A histidine, the only one in its chain, sits at the rim of a patch where small hydrophobic side chains mingle with acidic ones. The patch belongs to the target, a tail protein from Pseudomonadota (possibly one domain of it), and the binder is a helical minibinder of 87 residues. All structures and binding outcomes here are computed predictions, with no experiment behind them.

Target sequence: MASTYITATGDALDLICLRAYGVQAGAVAQVLEANPEIADIAHRLPAGVEIILPDLAVQDQARQPVRLWD

Starting binder: SLRYIPRLAKNLSRSKLTIEIYKNMDELQRILKENPSKEIEKEVEEDLREFIRENGAKEEMERHLPMFKRLFSEKLYKIVVKALAQQ

The predicted pose of the binder on its target:
């Protein structure tokens, strides 16, 4: 179930994600996809912005080769 | 040529570019963690340098550097700073 968070002055998205999800790889990118309008200010948010916090997908993607394209 | 991260469509909105930057940073961090080798570090740096140039990503990435420093490994952060300096 997704939730929402209302920002405080000076919030940064990585710290919001840390508080909401703990240490979770890919959390910032997934939240940005759910909130594309804040992407360019995610590093320093004003107060009062509504952030949708999605349920994070467990990412077990296929491993890319170590050496790709020679 | 070696490539670890995809090329993006031209004329992406600033929002879409930023999202792809974070997705690419996540992937590069995974690659460096799984492949601790100086050769791969050099290849990642070269691929990132080309990505920044091709997508005009320098200014956007520079705005996010403080967040990158907290969010990503020191190894990846240093590679990003070096790639940006070569623009």
């Amino acid at each position: 179930m997704a939730s929402t968070y209302i920002t405080a002055t000076g919030d940064a998205l990585d710290l919001i994600c840390l508080r909401a999800y703990g240490v979770q790889a890919g959390a910032v990118a997934q939240v940005l996809e759910a909130n594309p309008e804040i992407a360019d200010i995610a590093h320093r948010l004003p107060a009062g912005v509504e952030i949708i916090l999605p349920d994070l997908a467990v990412q077990d993607q296929a491993r890319q080769p170590v050496r790709l394209w020679d | 040529s070696l490539r670890y991260i995809p090329r993006l469509a031209k004329n992406l909105s600033r929002s879409k570019l930023t999202i792809e930057i974070y997705k690419n940073m996540d992937e590069l961090q995974r690659i460096l963690k799984e492949n601790p080798s100086k050769e791969i570090e050099k290849e990642v740096e070269e691929d990132l340098r080309e990505f920044i140039r091709e997508n005009g990503a320098k200014e956007e990435m520079e705005r996010h550097l403080p967040m990158f420093k907290r969010l990503f490994s020191e190894k990846l952060y240093k590679i990003v700073v070096k790639a940006l300096a070569q623009q």

At the start, the binder's first helix runs past target V28, L32, E33, P36, A39 and D40, while its third helix reaches target L13, D14, L15, V28 and H43. Each mutant is made from the incumbent, the best design so far, and edited positions always belong to the binder.

Under S to Y at position 15 and T to N at position 18, predicted affinity for the target goes down sharply. Both sit in the first helix. The serine hydrogen-bonds to the backbone of target P36, whereas the tyrosine leans on that proline and makes a backbone hydrogen bond with target D40. The asparagine keeps the threonine's contact with target A39 and also hydrogen-bonds to D40. These contacts do not explain the loss, and they show that added contacts need not improve a design.

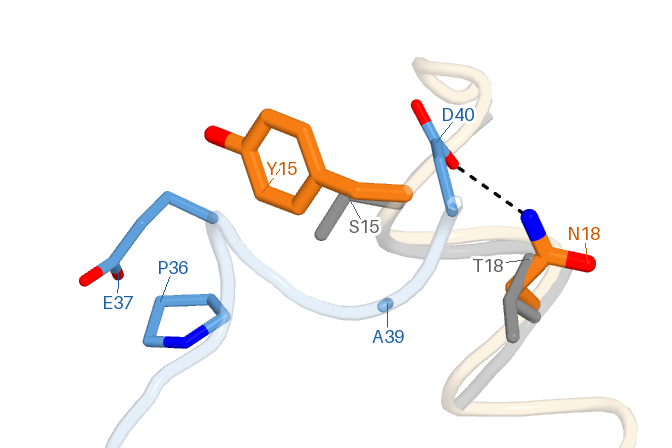
S to Y at position 15 and T to N at position 18, with old side chains in gray, new ones in orange, and target P36, E37, A39 and D40 in blue. The close-ups each come from a single predicted structure, whose polar contacts are dashed; the text goes by what most predictions agree on, which may be fewer bonds.

The mutant with H to F at position 64, modelled against the target, shows a loss in affinity. This third-helix histidine only grazes target A39, D40 and H43, while phenylalanine settles against H43. Elsewhere, binder K23 adds packing against target E33, but binder R14 loses its salt bridge to target D40 and binder I19 leaves target P36. The local gain may come at the first helix's expense.

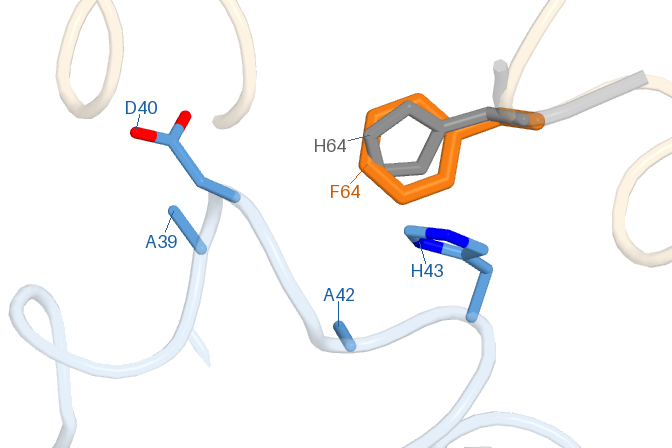
H to F at position 64, beside target A39, D40, A42 and H43.

Predicted affinity following K to V at position 23 turns out lower. The lysine, in the first helix, forms a salt bridge with target E33. Valine is short and uncharged and hardly reaches target A29 or E33, so the missing charge pair is the likely cause.

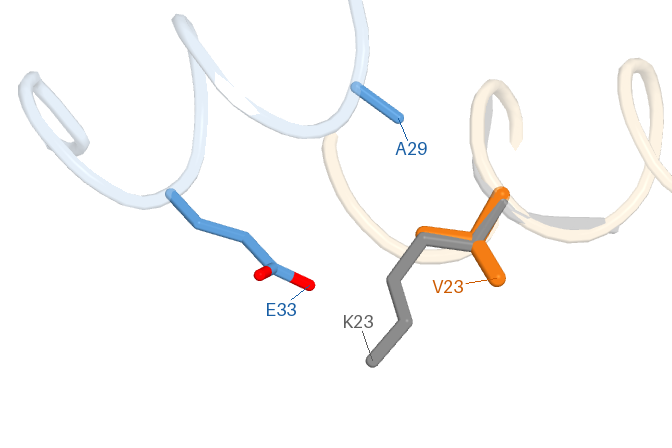
K to V at position 23, with target A29 and E33.

A mutant with L to F at position 2 and R to I at position 70 is built from the incumbent, and it is predicted to be much the weaker binder. The leucine, in the binder's opening loop, rests on target W69. The arginine, in the third helix, pairs with target D14 and lies against target L15. The mutant cannot be placed on the target with confidence, so there are no new contacts to interpret.

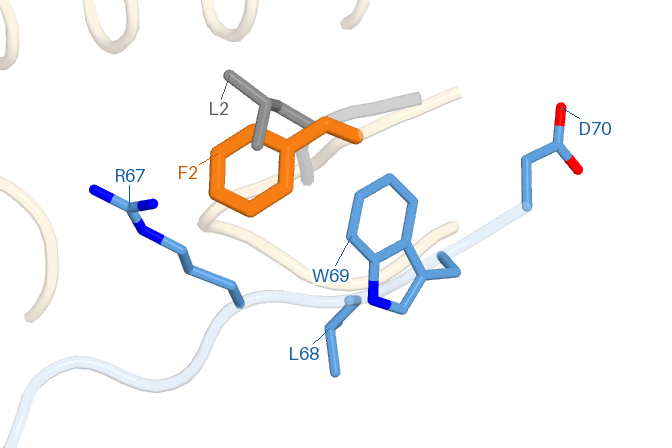
L to F at position 2, with target R67, L68, W69 and D70.

E to D at position 34 with R to G at position 70, set against the incumbent, is predicted to be far weaker. The shorter acid loses the first helix's salt bridge to target R63. Glycine, having no side chain, gives up the salt bridge to target D14 and the contact with target L15. Binder M67 also trades target V28 for A42. Either broken charge pair could matter, as could glycine's tendency to loosen a helix.

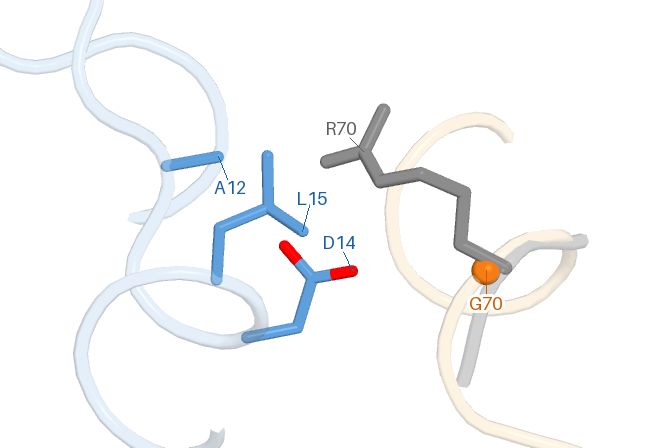
R to G at position 70, near target A12, D14 and L15.

Under L to M at position 2 and S to R at position 15, computed affinity goes up. Methionine gives up the contact with target W69 and finds no lasting replacement. Arginine exchanges the serine's hydrogen bond to target P36 for one to the backbone of target E37, lies along E37, A39 and D40, and forms a salt bridge with D40. A long, positive side chain suits this acidic loop and plausibly explains the gain, though the edits are not tested separately. Both are carried forward.

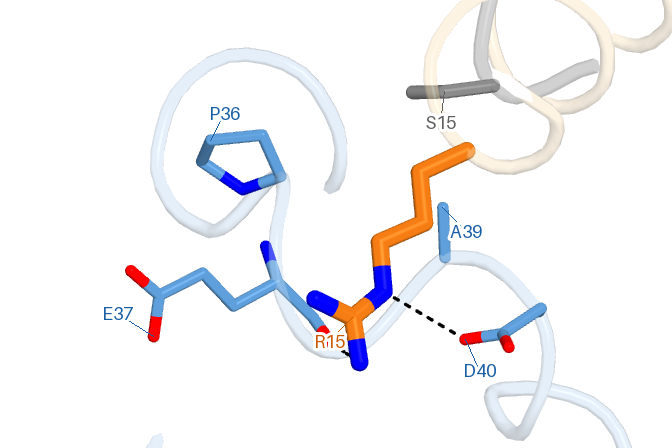
S to R at position 15, with target P36, E37, A39 and D40.

The mutant with R to V at position 15 and R to H at position 70 shows a large loss in predicted affinity. Valine touches only target P36, histidine scarcely reaches target D14, and the binder shifts on the target. The salt bridges these positions made with target D40 and D14 are gone, and binder E60 now sits near the like-charged D40. Each helix has probably lost an anchor.

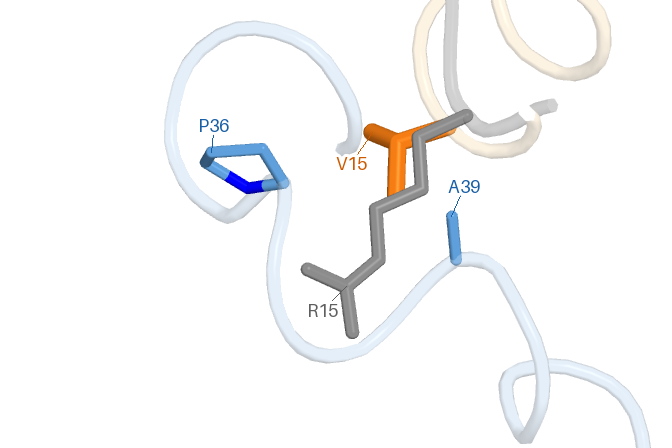
R to V at position 15, with the old binder laid onto the new pose, near target P36 and A39.

Modelled affinity following T to I at position 18 turns out higher. Threonine touches target A39, while isoleucine covers both A39 and D40. It keeps the branched shape but replaces the hydroxyl with a larger nonpolar group, which likely fits better over the alanine. Elsewhere, binder R3 gains contact with target L68, and binder R14 stops packing against target D40. The edit joins the incumbent.

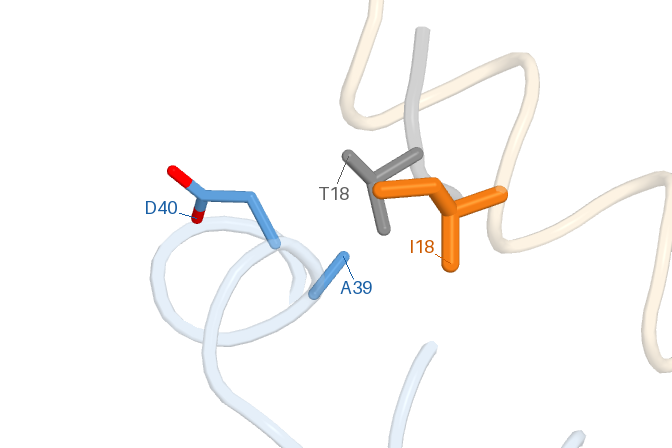
T to I at position 18, beside target A39 and D40.

Built from this incumbent, the mutant with Q to E at position 29 and R to K at position 53 is predicted to be neither stronger nor weaker. These positions, in the first and second helices, have no lasting contact with the target before or after. Binder R3 lets go of target L68 and D70 at no evident cost, which suggests that the end of the target chain contributes little. Neither edit is kept.

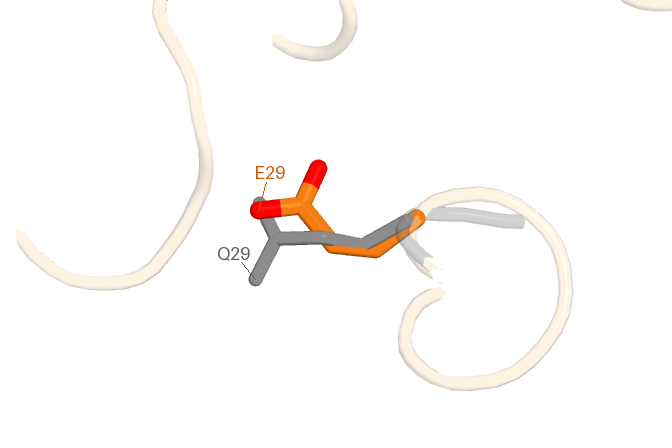
Q to E at position 29, with no target residue close enough to draw.

Q to E at position 29 with H to F at position 64, compared with the incumbent, is predicted to be weaker. Position 29 stays off the interface. In this incumbent, binder H64 already rests against target H43, and phenylalanine extends that contact to target A42. However, binder M67 loses target L13, and binder R3 and P6 lose target L68. The larger ring may disturb the packing around it.

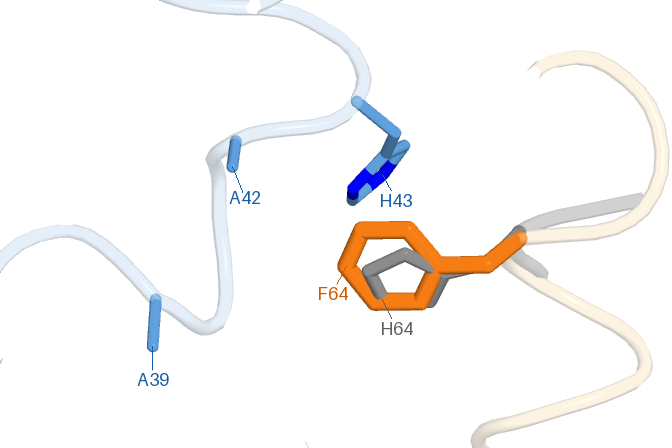
H to F at position 64, with target A39, A42 and H43.

Under S to D at position 1 and H to F at position 64, expected affinity goes down. The serine at the binder's tip brushes target L68, W69 and D70, whereas aspartate makes no stable contact. Phenylalanine again meets target A42 and H43, but the binder shifts and its R3 releases target L68 and D70. The contacts do not show how the loss divides between the edits.

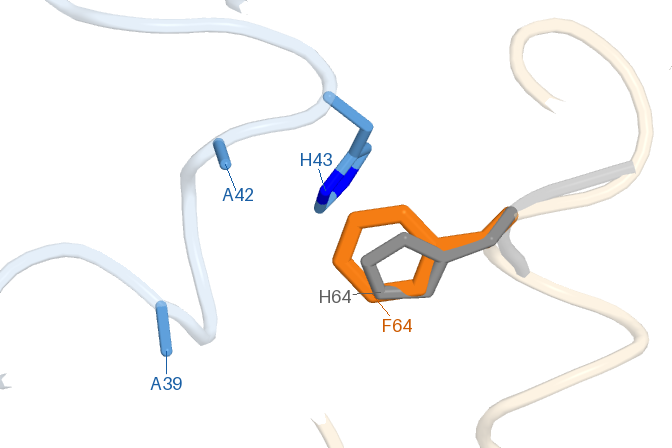
H to F at position 64, near target A39, A42 and H43.

The mutant with H to F at position 64 alone, modelled on the present incumbent, shows a loss in affinity. The ring adds target A42 to its contact with H43, while binder M67 loses target L13 and binder R3 loses its bonds to target L68 and D70. This edit is therefore enough to cause a loss here, perhaps because the smaller, polar histidine better suits a rim that also holds target D40.

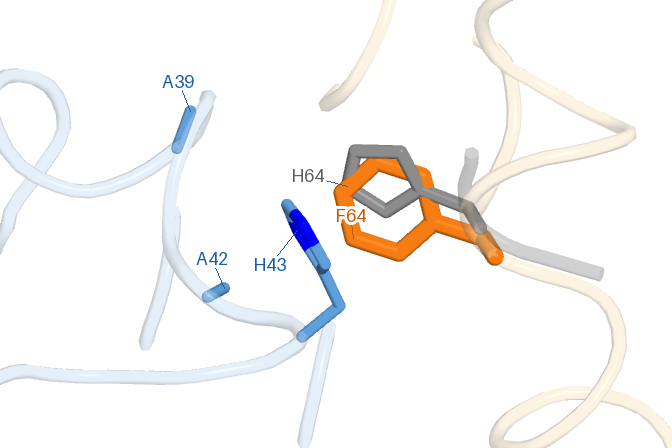
H to F at position 64, alongside target A39, A42 and H43.

Predicted affinity following Y to F at position 4 and H to F at position 64 turns out lower. The tyrosine, in the opening loop, only skims target R67 and L68, and its replacement has no steady partner. The other contact changes repeat those of the position 64 edit alone, so that edit probably accounts for the result.

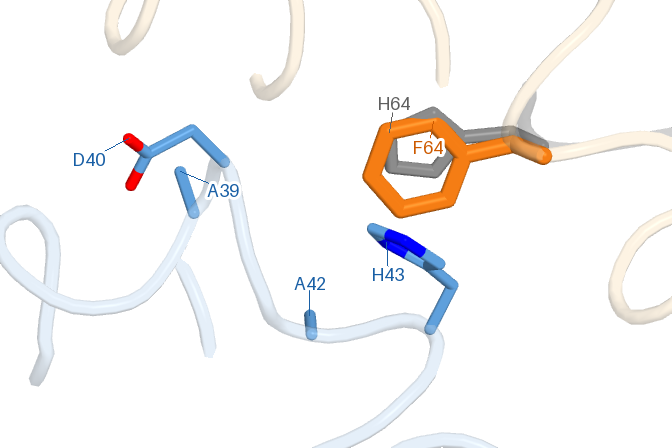
H to F at position 64, with target A39, D40, A42 and H43.

A mutant with E to P at position 74 is built from the incumbent and is predicted to bind about equally well. This fourth-helix position has no regular contact with the target in either form. Proline often disrupts helices but seems tolerated here, although binder R3 loses its backbone hydrogen bond to target L68 and binder P6 leaves the same residue. The incumbent stays.

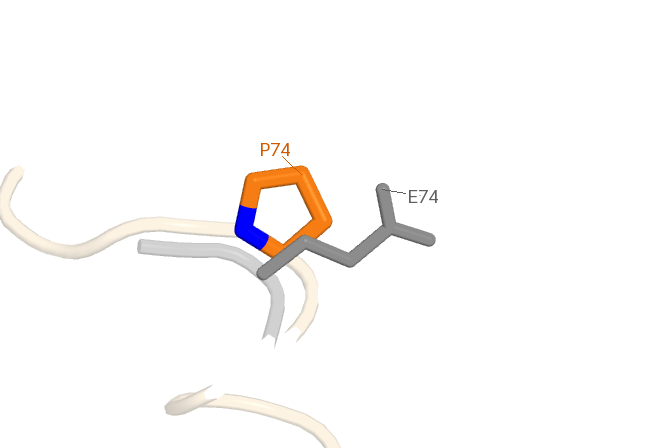
E to P at position 74, with no target residue near enough to show.

Y to H at position 22 with H to F at position 64, set against the incumbent, is predicted to be stronger. In the first helix, tyrosine lies on target V28 and L32, and histidine keeps both while adding target A29. Phenylalanine covers target A42 and H43 as before, and binder R3 and P6 come off target L68, but binder M67 now keeps target L13. Since the position 64 edit alone loses on this same incumbent, binder H22 makes the difference, perhaps because its smaller ring lets the helices seat more comfortably. Whether it would help without F64 is untested. Both edits are carried forward.

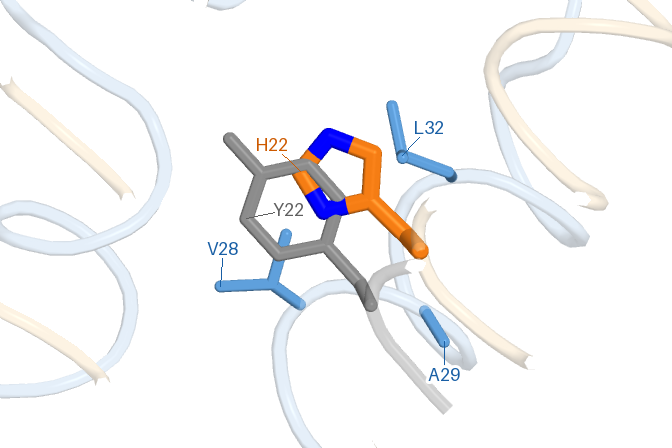
Y to H at position 22, with target V28, A29 and L32.

Under R to A at position 70 and L to K at position 71, predicted affinity goes down steeply. Alanine cannot pair with target D14 and no longer reaches target L15. Lysine keeps the leucine's contact with target V28 but loses D14, and it brings a charge to a hydrophobic spot. Binder E20 also ends up near the like-charged target E33. A positive charge one position along the third helix apparently cannot stand in for the arginine.

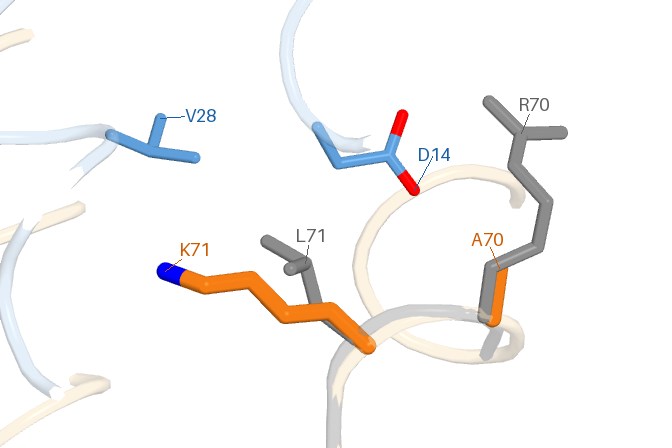
R to A at position 70 and L to K at position 71, with the old binder laid onto the new pose, near target D14 and V28.

The best design overall carries L to M at position 2, S to R at position 15, T to I at position 18, Y to H at position 22 and H to F at position 64. It is predicted to bind far better than the start, and its interface is modelled with confidence.

Final binder: SMRYIPRLAKNLSRRKLIIEIHKNMDELQRILKENPSKEIEKEVEEDLREFIRENGAKEEMERFLPMFKRLFSEKLYKIVVKALAQQ

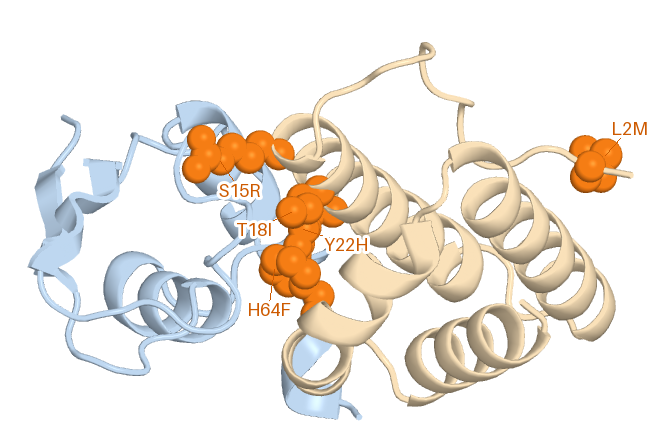
The whole final complex, with the target in pale blue, the binder in pale orange and the side chains that differ from the start as orange spheres.

The predictions favor a binder whose first and third helices cover the target's hydrophobic patch and offer long, positive side chains to the acids around it. Binder R14 and R15 pair with target D40, binder K23 with target E33, and binder R70 with target D14. Between these, mostly nonpolar side chains supply the packing: binder I18 on target A39, binder I19 on target L32 and P36, binder M67 on target L13, and binder L71 on target V28. A compact ring, histidine, suits position 22 over target V28, A29 and L32. Binder R63 and F64 meet target H43, but the phenylalanine appears in an improved design only alongside binder H22.

The predictions disfavor that phenylalanine while position 22 is still tyrosine, and they disfavor trading the salt-bridging side chains for short or neutral ones. Every mutant lacking binder R70 fares far worse, although each carries a second edit. The edits tried away from the interface, at positions 29, 53 and 74, bring no predicted gain, and contacts with the end of the target chain appear dispensable.